# Mutating an antibody Fv against a nucleotidyltransferase

A phenylalanine on a helix of the target, a nucleotidyltransferase, is the landmark of this binding site. Both chains of the starting antibody Fv reach its ring, and the surrounding surface mixes hydrophobic side chains with acidic ones.

Target sequence: MEILLSALELIKNSSQELKSRFHLQSIGVFGSSARGEEDSDSDVDVLVEFEEGYVTFDNYADLMFHLEDLTGRKVDLATPDALHPRLKDRILEETVYA

Starting Fv: VH: EVQLVQSGAEVKKPGASVKVSCKASGYTFTDYAMHWVRQAPGQGLEWIGGIVPGIGRTKYRQKFQGRVTMTADTSTSTVYMELSSLRSEDTAVYYCARFGLYFGPEDYSDERFVWGQGTLVTVSS VL: DVQVTQSPSSLSASVGDRVTITCRSSQSLQNFAGRNYLSWYLHKPGKAPQLLIYEASNRASGVPDRFSGSGSGTDFTLTISSLQPEDFATYYCMQDRYFPATFGQGTKVEIK

This is the structural model for those sequences.
Amino acid sequence: MEILLSALELIKNSSQELKSRFHLQSIGVFGSSARGEEDSDSDVDVLVEFEEGYVTFDNYADLMFHLEDLTGRKVDLATPDALHPRLKDRILEETVYA
Amino acid sequence: EVQLVQSGAEVKKPGASVKVSCKASGYTFTDYAMHWVRQAPGQGLEWIGGIVPGIGRTKYRQKFQGRVTMTADTSTSTVYMELSSLRSEDTAVYYCARFGLYFGPEDYSDERFVWGQGTLVTVSS
Amino acid sequence: DVQVTQSPSSLSASVGDRVTITCRSSQSLQNFAGRNYLSWYLHKPGKAPQLLIYEASNRASGVPDRFSGSGSGTDFTLTISSLQPEDFATYYCMQDRYFPATFGQGTKVEIK
């Protein structure tokens, strides 16, 4: 069964709520979702920057669960600090921001 | 020393509920997720669900949705799992365990992985 | 849900044997940072599962050198280089890259 909305579209539709509730500077998708190659069983690679003071386990976990509820798919939630240095520039360049 | 200590064995009849406790010590309780895993006789390990104690956020495997409730009491560093509408196939050893939701630069330490001693729940008529 | 499948389901071996158990995942367990979210556990009746290997190849503290893990992505192997009497147990792989976490069906290692 095809996805009615892409992960990026779902996140864009909630963008202001997500940024406000989870204290985000930015949120975007990378990987197959950014390339338009996703299907209903694909994981969603999400890149997020938290506002200063909000980089906490609770906020990260709550956001990850929320995004899985929103998209109906598994979410791999990354922050720039967690990216391998050799991959960071490529991921930042390919990320499509909501 | 990180420890997870569970409540004692339970014997229940079909249709009843059981509530198993898991008391954590030796770490900052709200900085980790807690998971529940069971093993029925002759079966492998099965993840039931998890809770983030600081915010009370839960996630359950679909087959348990509607029958399981996980809660946490941060004042006693204790998580609870309640399973309702018990059937004979719910007979199992139930474990609480701490393993990862992964966040940020990851710690390669094995100290993230801690298991309780297990609680035998027997469902019989 | 992501499935992990072990092979074999059981095996018989003697003390001193080399034992190899494989785990195959329906989706890659390797993230963009190159980390593999696959763990190996030893389980004996009446005891909690004991972590042997985490993140595919890292031996947990106190685990003897005879235990090693290898593999990446979808294919993983646990090796016991010289089986000891205390190693007769059931072994599980577990993935936690994705929710829900899932376990293999187990591999029972029995004395021959």

Numbering runs sequentially along each chain and follows no antibody convention. All structures and outcomes here are predictions from a structural model, plausible but untested by experiment. Each trial is compared with the reference, the best design up to that point.

## Trial 1: heavy-chain Lys59 to Ala

Changing heavy-chain Lys59 to Ala in CDR-H2 lowers predicted affinity. The lysine lies against target Phe65, the landmark ring, and forms a salt bridge with target Glu68, though it also sits near the like charge of target Lys74. The alanine variant has no reliable placement, so the lost packing and ion pair probably outweigh any relief from repulsion.

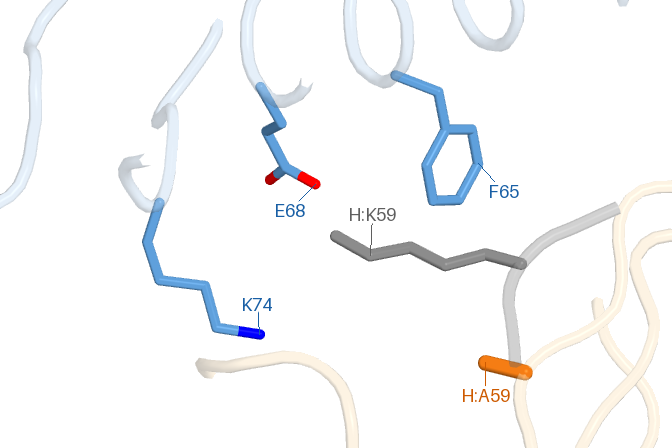
Heavy-chain Lys59 to Ala, with the old side chain gray, the new one orange, and target Phe65, Glu68 and Lys74 blue. These views use one predicted model apiece and draw its polar contacts as dashes; some don't hold up in repeat predictions, and the text doesn't count them.

## Trial 2: light-chain Phe32 to Tyr

Light-chain Phe32 to Tyr, in CDR-L1, is computed to be unfavorable. The original ring rests against target Phe30, whereas the tyrosine variant's binding mode is uncertain. The added hydroxyl may be costly to bury beside a hydrophobic partner.

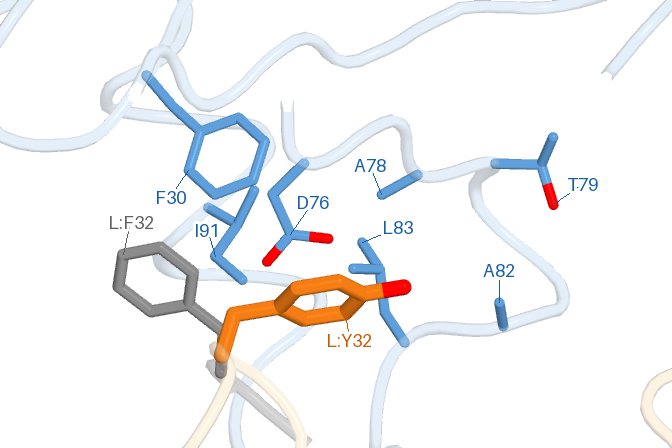
Light-chain Phe32 to Tyr, overlaid on the reference pose near target Phe30, Asp76, Leu83 and Ile91.

## Trial 3: heavy-chain Asp31 to Gly and Tyr102 to Asn

With heavy-chain Asp31 to Gly in CDR-H1 and Tyr102 to Asn in CDR-H3, computed binding goes down. The aspartate only grazes target Phe57, and the tyrosine target Tyr60. The variant cannot be positioned with confidence, a result that these light contacts do not explain and that cannot be assigned to either mutation.

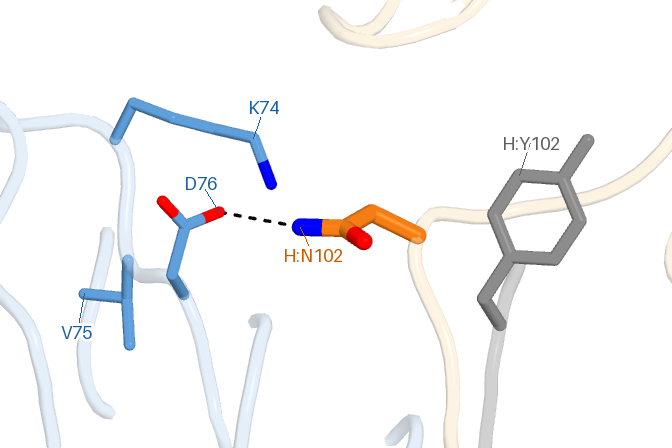
Heavy-chain Tyr102 to Asn, shown with target Lys74, Val75 and Asp76.

## Trial 4: heavy-chain Arg57 to Trp

The CDR-H2 mutation heavy-chain Arg57 to Trp is inferior by the score. Arginine lies along target Phe65 and pairs its charge with target Asp69. Tryptophan offers a broad ring but no charge, which may be why no dependable complex emerges.

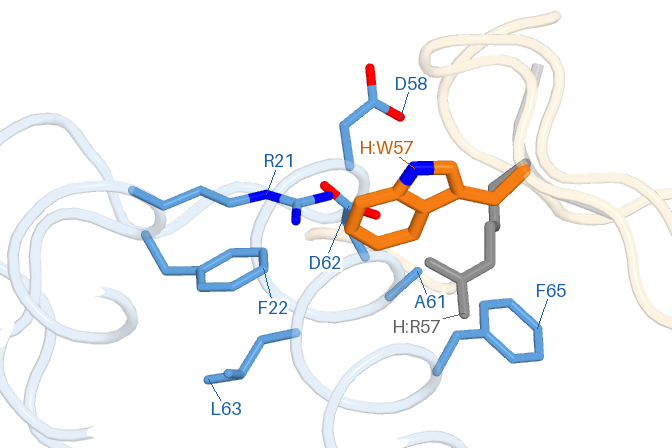
Heavy-chain Arg57 to Trp, overlaid on the reference pose near target Asp58, Ala61, Asp62 and Phe65.

## Trial 5: heavy-chain Gly54 to Tyr and Lys59 to Tyr

Predicted affinity is lower when CDR-H2 carries both heavy-chain Gly54 to Tyr and Lys59 to Tyr. The glycine just brushes target Asp58, while the lysine engages target Phe65 and Glu68. The new contacts are unresolved. Losing the lysine's charge would fit trial 1, but a large ring in place of glycine could also strain the loop.

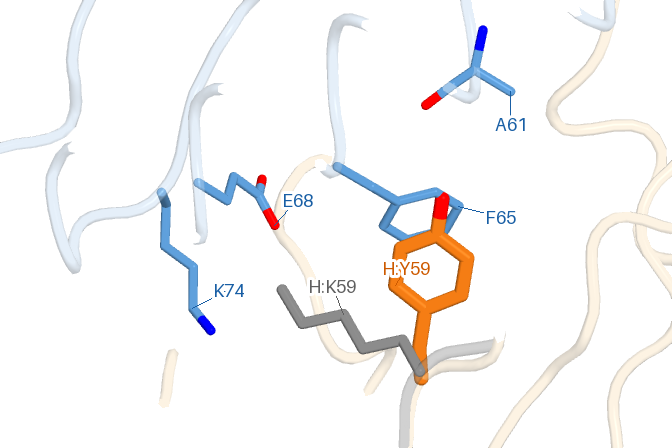
Heavy-chain Lys59 to Tyr, overlaid on the reference pose near target Ala61, Phe65, Glu68 and Lys74.

## Trial 6: heavy-chain Asp31 to Thr

Heavy-chain Asp31 to Thr sends computed binding down. This CDR-H1 aspartate makes only marginal contact with target Phe57, yet the threonine variant finds no convincing position on the target. The contacts offer no clear reason.

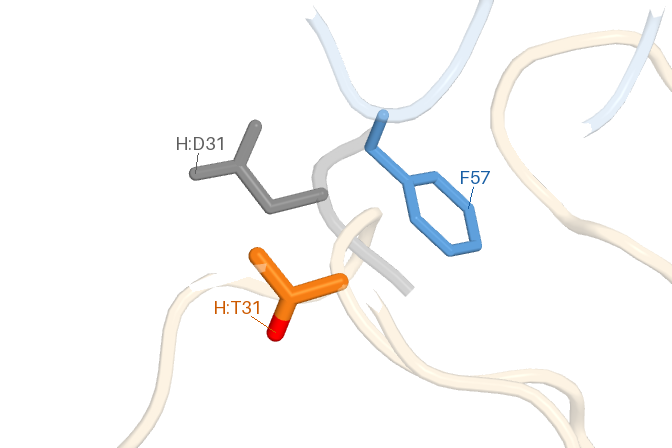
Heavy-chain Asp31 to Thr, shown with target Phe57.

## Trial 7: heavy-chain Pro105 to Leu and light-chain Phe99 to Asn

Together, heavy-chain Pro105 to Leu in CDR-H3 and light-chain Phe99 to Asn in CDR-L3 are computed to be unfavorable. The proline has no lasting contact with the target. The phenylalanine sits against target Phe65 and makes a backbone hydrogen bond with target Lys74. The variant's placement is doubtful, and the cause could be a polar amide beside the target ring, a loosened CDR-H3, or both. The starting design remains the reference.

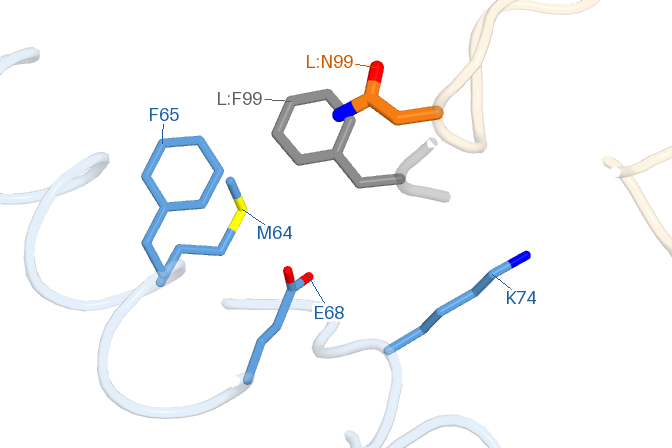
Light-chain Phe99 to Asn, shown with target Met64, Phe65, Glu68 and Lys74.

## Trial 8: light-chain Phe99 to Ile

Light-chain Phe99 to Ile gives much higher predicted affinity, and this variant becomes the reference. Isoleucine only skims target Phe65 and lacks the backbone hydrogen bond with target Lys74. The salt bridge from heavy-chain Lys59 to target Glu68 also disappears. These losses do not explain the gain; one possibility is that the smaller hydrophobic side chain lets CDR-L3 settle more comfortably.

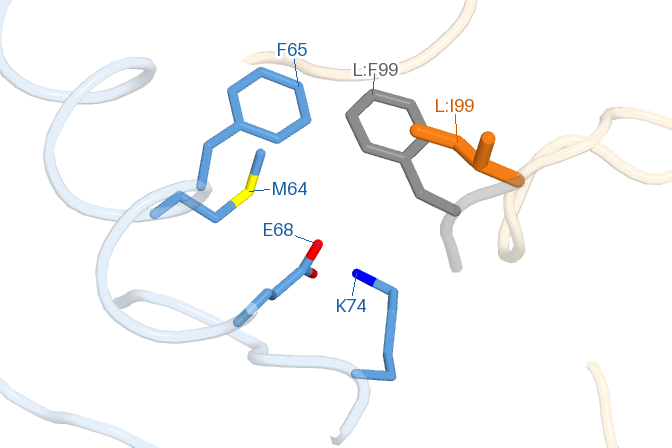
Light-chain Phe99 to Ile, shown with target Met64, Phe65, Glu68 and Lys74.

## Trial 9: heavy-chain Gly54 to Leu and Phe103 to Pro

Combining heavy-chain Gly54 to Leu with Phe103 to Pro is far inferior by the score. In the reference, the CDR-H3 phenylalanine nestles against target Thr56, Phe57 and Tyr60, and the glycine hardly reaches target Asp58. No trustworthy pose remains. Removing a ring from this aromatic patch is a plausible cause, though the leucine may contribute.

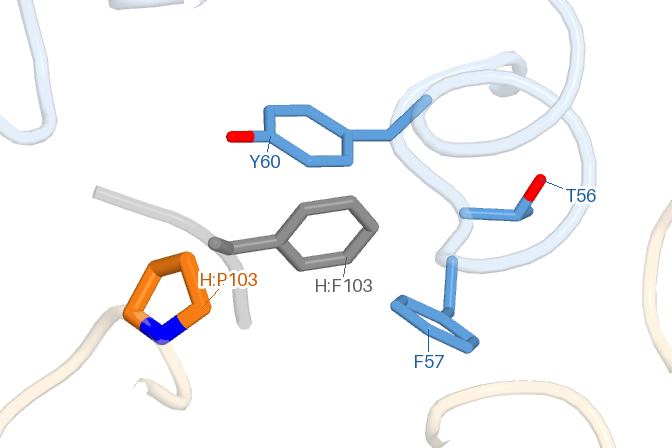
Heavy-chain Phe103 to Pro, overlaid on the reference pose near target Thr56, Phe57 and Tyr60.

## Trial 10: light-chain Tyr98 to Ser

After light-chain Tyr98 to Ser in CDR-L3, computed binding goes down. Tyrosine hydrogen-bonds to target Asp43 and lies against both that residue and target Lys74. Serine keeps only a faint contact with the lysine and is probably too short for this site. Heavy-chain Lys59 regains its salt bridge with target Glu68, without making up the difference.

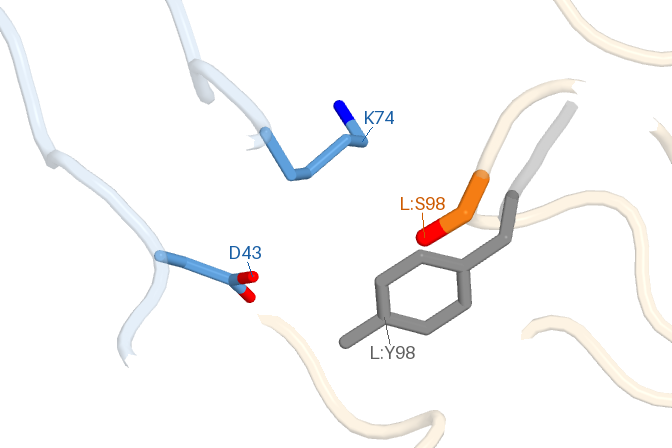
Light-chain Tyr98 to Ser, shown with target Asp43 and Lys74.

## Trial 11: heavy-chain Tyr102 to Val and light-chain Arg97 to Ser

Heavy-chain Tyr102 to Val with light-chain Arg97 to Ser lowers predicted affinity. The tyrosine lightly touches target Phe57 and Tyr60, and valine retains only the first of these. The CDR-L3 arginine forms salt bridges with target Asp43 and Asp76, whereas serine merely grazes target Lys74. Lost charge pairing is a reasonable explanation, but this trial does not separate the mutations.

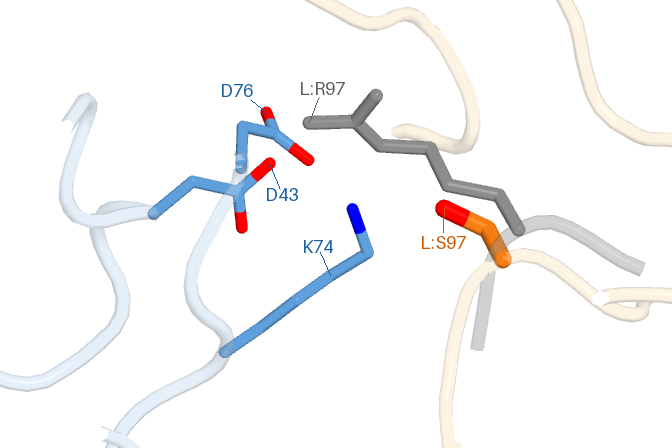
Light-chain Arg97 to Ser, shown with target Asp43, Lys74 and Asp76.

## Trial 12: light-chain Phe32 to Tyr alongside Ile99

Light-chain Phe32 to Tyr, now made in the reference carrying light-chain Ile99, is computed to be strongly unfavorable. Here the phenylalanine is enclosed by target Phe30, Asp45, Asp76, Leu83 and Ile91, and the tyrosine variant again cannot be placed reliably. A snugger pocket may leave less room for the hydroxyl, consistent with a larger penalty than in trial 2.

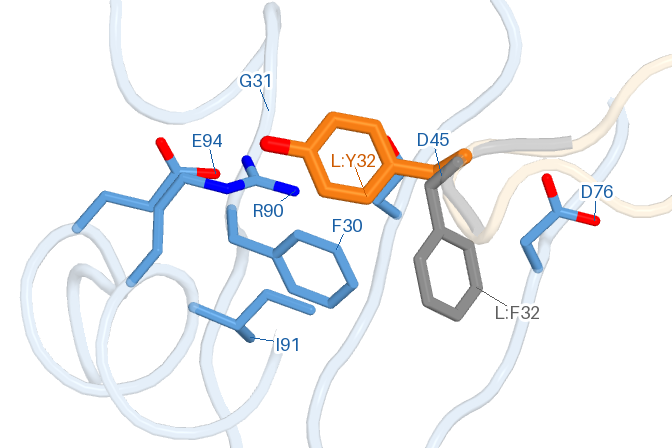
Light-chain Phe32 to Tyr, overlaid on the reference pose near target Phe30, Asp45, Asp76 and Ile91.

## Trial 13: light-chain Ile99 to Phe and Pro100 to Ser

The CDR-L3 pair of light-chain Ile99 to Phe and Pro100 to Ser is superior by the score, and both mutations enter the reference. The restored ring presses against target Phe65, which isoleucine only skims. Heavy-chain Lys59 recovers its salt bridge with target Glu68, while heavy-chain Leu101 loses its packing against target Phe65.

Neither proline nor serine at light-chain position 100 contacts the target steadily. Yet phenylalanine at position 99 falls well behind the isoleucine design when followed by proline and surpasses it when followed by serine. This suggests an indirect effect, perhaps a less constrained backbone that accommodates the ring better.

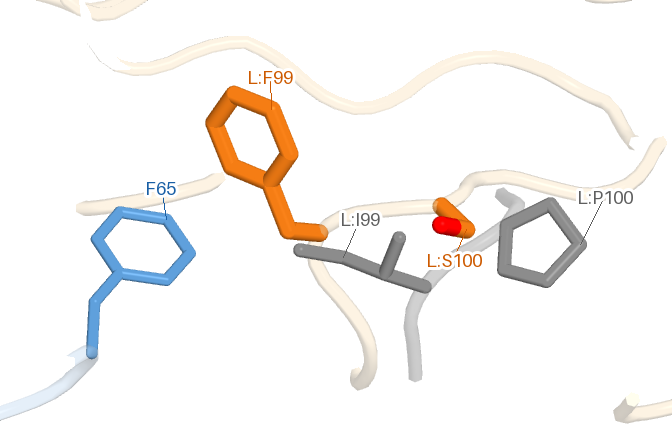
Light-chain Ile99 to Phe and Pro100 to Ser, shown with target Phe65.

## Trial 14: light-chain Arg97 to Asn

For light-chain Arg97 to Asn, predicted affinity is lower. Asparagine leans on target Lys74 but cannot reproduce the arginine's salt bridges with target Asp43 and Asp76. New packing between light-chain Tyr98 and target Met64 does not compensate. This single mutation supports the inference from trial 11 that the acidic pair prefers a long, positively charged partner.

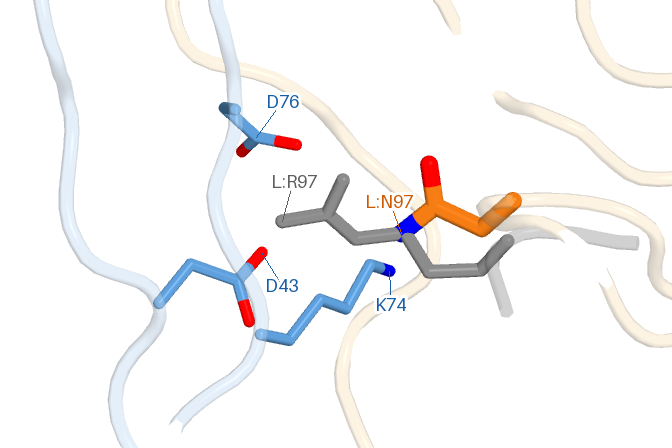
Light-chain Arg97 to Asn, shown with target Asp43, Lys74 and Asp76.

## Trial 15: light-chain Asn31 to Tyr

With light-chain Asn31 to Tyr in CDR-L1, computed binding goes down sharply. Asparagine scarcely meets target Asp76, whereas tyrosine hydrogen-bonds to the backbone of target Leu77. Meanwhile, light-chain Phe32 loses its packing against target Ile91, as does heavy-chain Ile55 against target Ala61. The larger side chain may shift the Fv, gaining a hydrogen bond at the expense of hydrophobic fit.

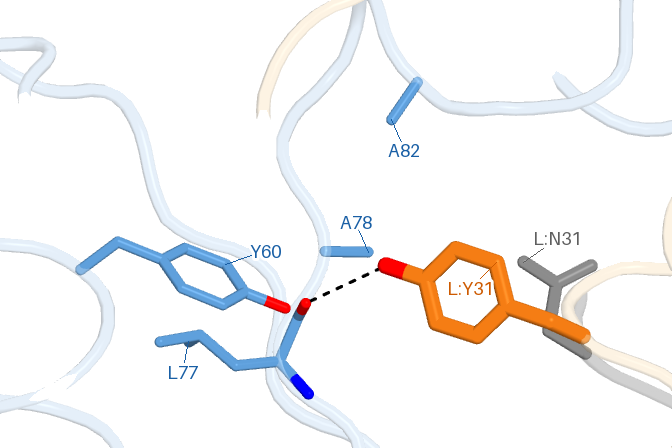
Light-chain Asn31 to Tyr, with the reference binder overlaid on the new pose near target Tyr60, Leu77, Ala78 and Ala82.

## The resulting design: light-chain Pro100 to Ser

The best design overall comes from trial 13. Because light-chain position 99 returns to phenylalanine, it differs from the start only by light-chain Pro100 to Ser. Its predicted affinity is much higher than that of the starting Fv, although the modelled interface is only moderately confident.

Final Fv: VH: EVQLVQSGAEVKKPGASVKVSCKASGYTFTDYAMHWVRQAPGQGLEWIGGIVPGIGRTKYRQKFQGRVTMTADTSTSTVYMELSSLRSEDTAVYYCARFGLYFGPEDYSDERFVWGQGTLVTVSS VL: DVQVTQSPSSLSASVGDRVTITCRSSQSLQNFAGRNYLSWYLHKPGKAPQLLIYEASNRASGVPDRFSGSGSGTDFTLTISSLQPEDFATYYCMQDRYFSATFGQGTKVEIK

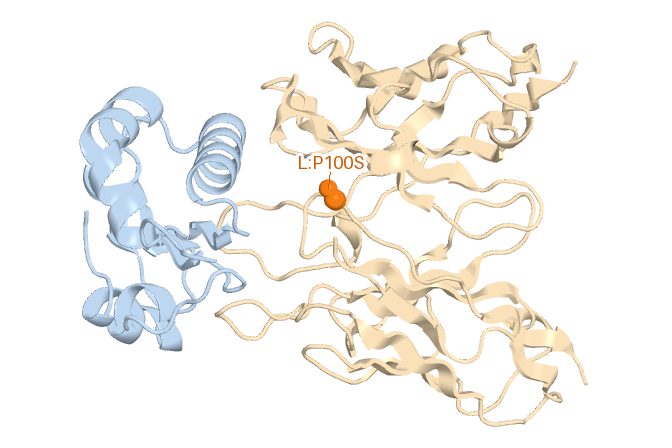
The whole final complex, with the target pale blue, the binder pale orange and the side chain from light-chain Pro100 to Ser as orange spheres.

## What this target wants from a binder

The predictions favor hydrophobic cover over the target helix bearing Phe57, Tyr60, Ala61, Met64 and Phe65. Heavy-chain Val52, Ile55, Leu101 and Phe103 supply it, though the first three are never mutated here. Light-chain position 99 also suits a hydrophobic side chain: isoleucine ahead of Pro100 or, better, phenylalanine ahead of Ser100. Light-chain position 32 favors phenylalanine over tyrosine beside target Phe30, Leu83 and Ile91, and light-chain position 98 favors tyrosine over serine against target Lys74.

At the acidic edges, the predictions favor long, positively charged side chains. Light-chain Arg97 pairs with target Asp43 and Asp76, heavy-chain Arg57 with target Asp69, and heavy-chain Lys59 with target Glu68.

They disfavor removing those charges or placing tyrosine at light-chain position 31 or 32. Replacing heavy-chain Asp31 also looks risky, as does changing heavy-chain Gly54, Tyr102, Phe103 or Pro105, although the evidence for those four comes only from paired mutations. The computed gains come from adjusting CDR-L3 while keeping the surrounding aromatic and charged side chains in place.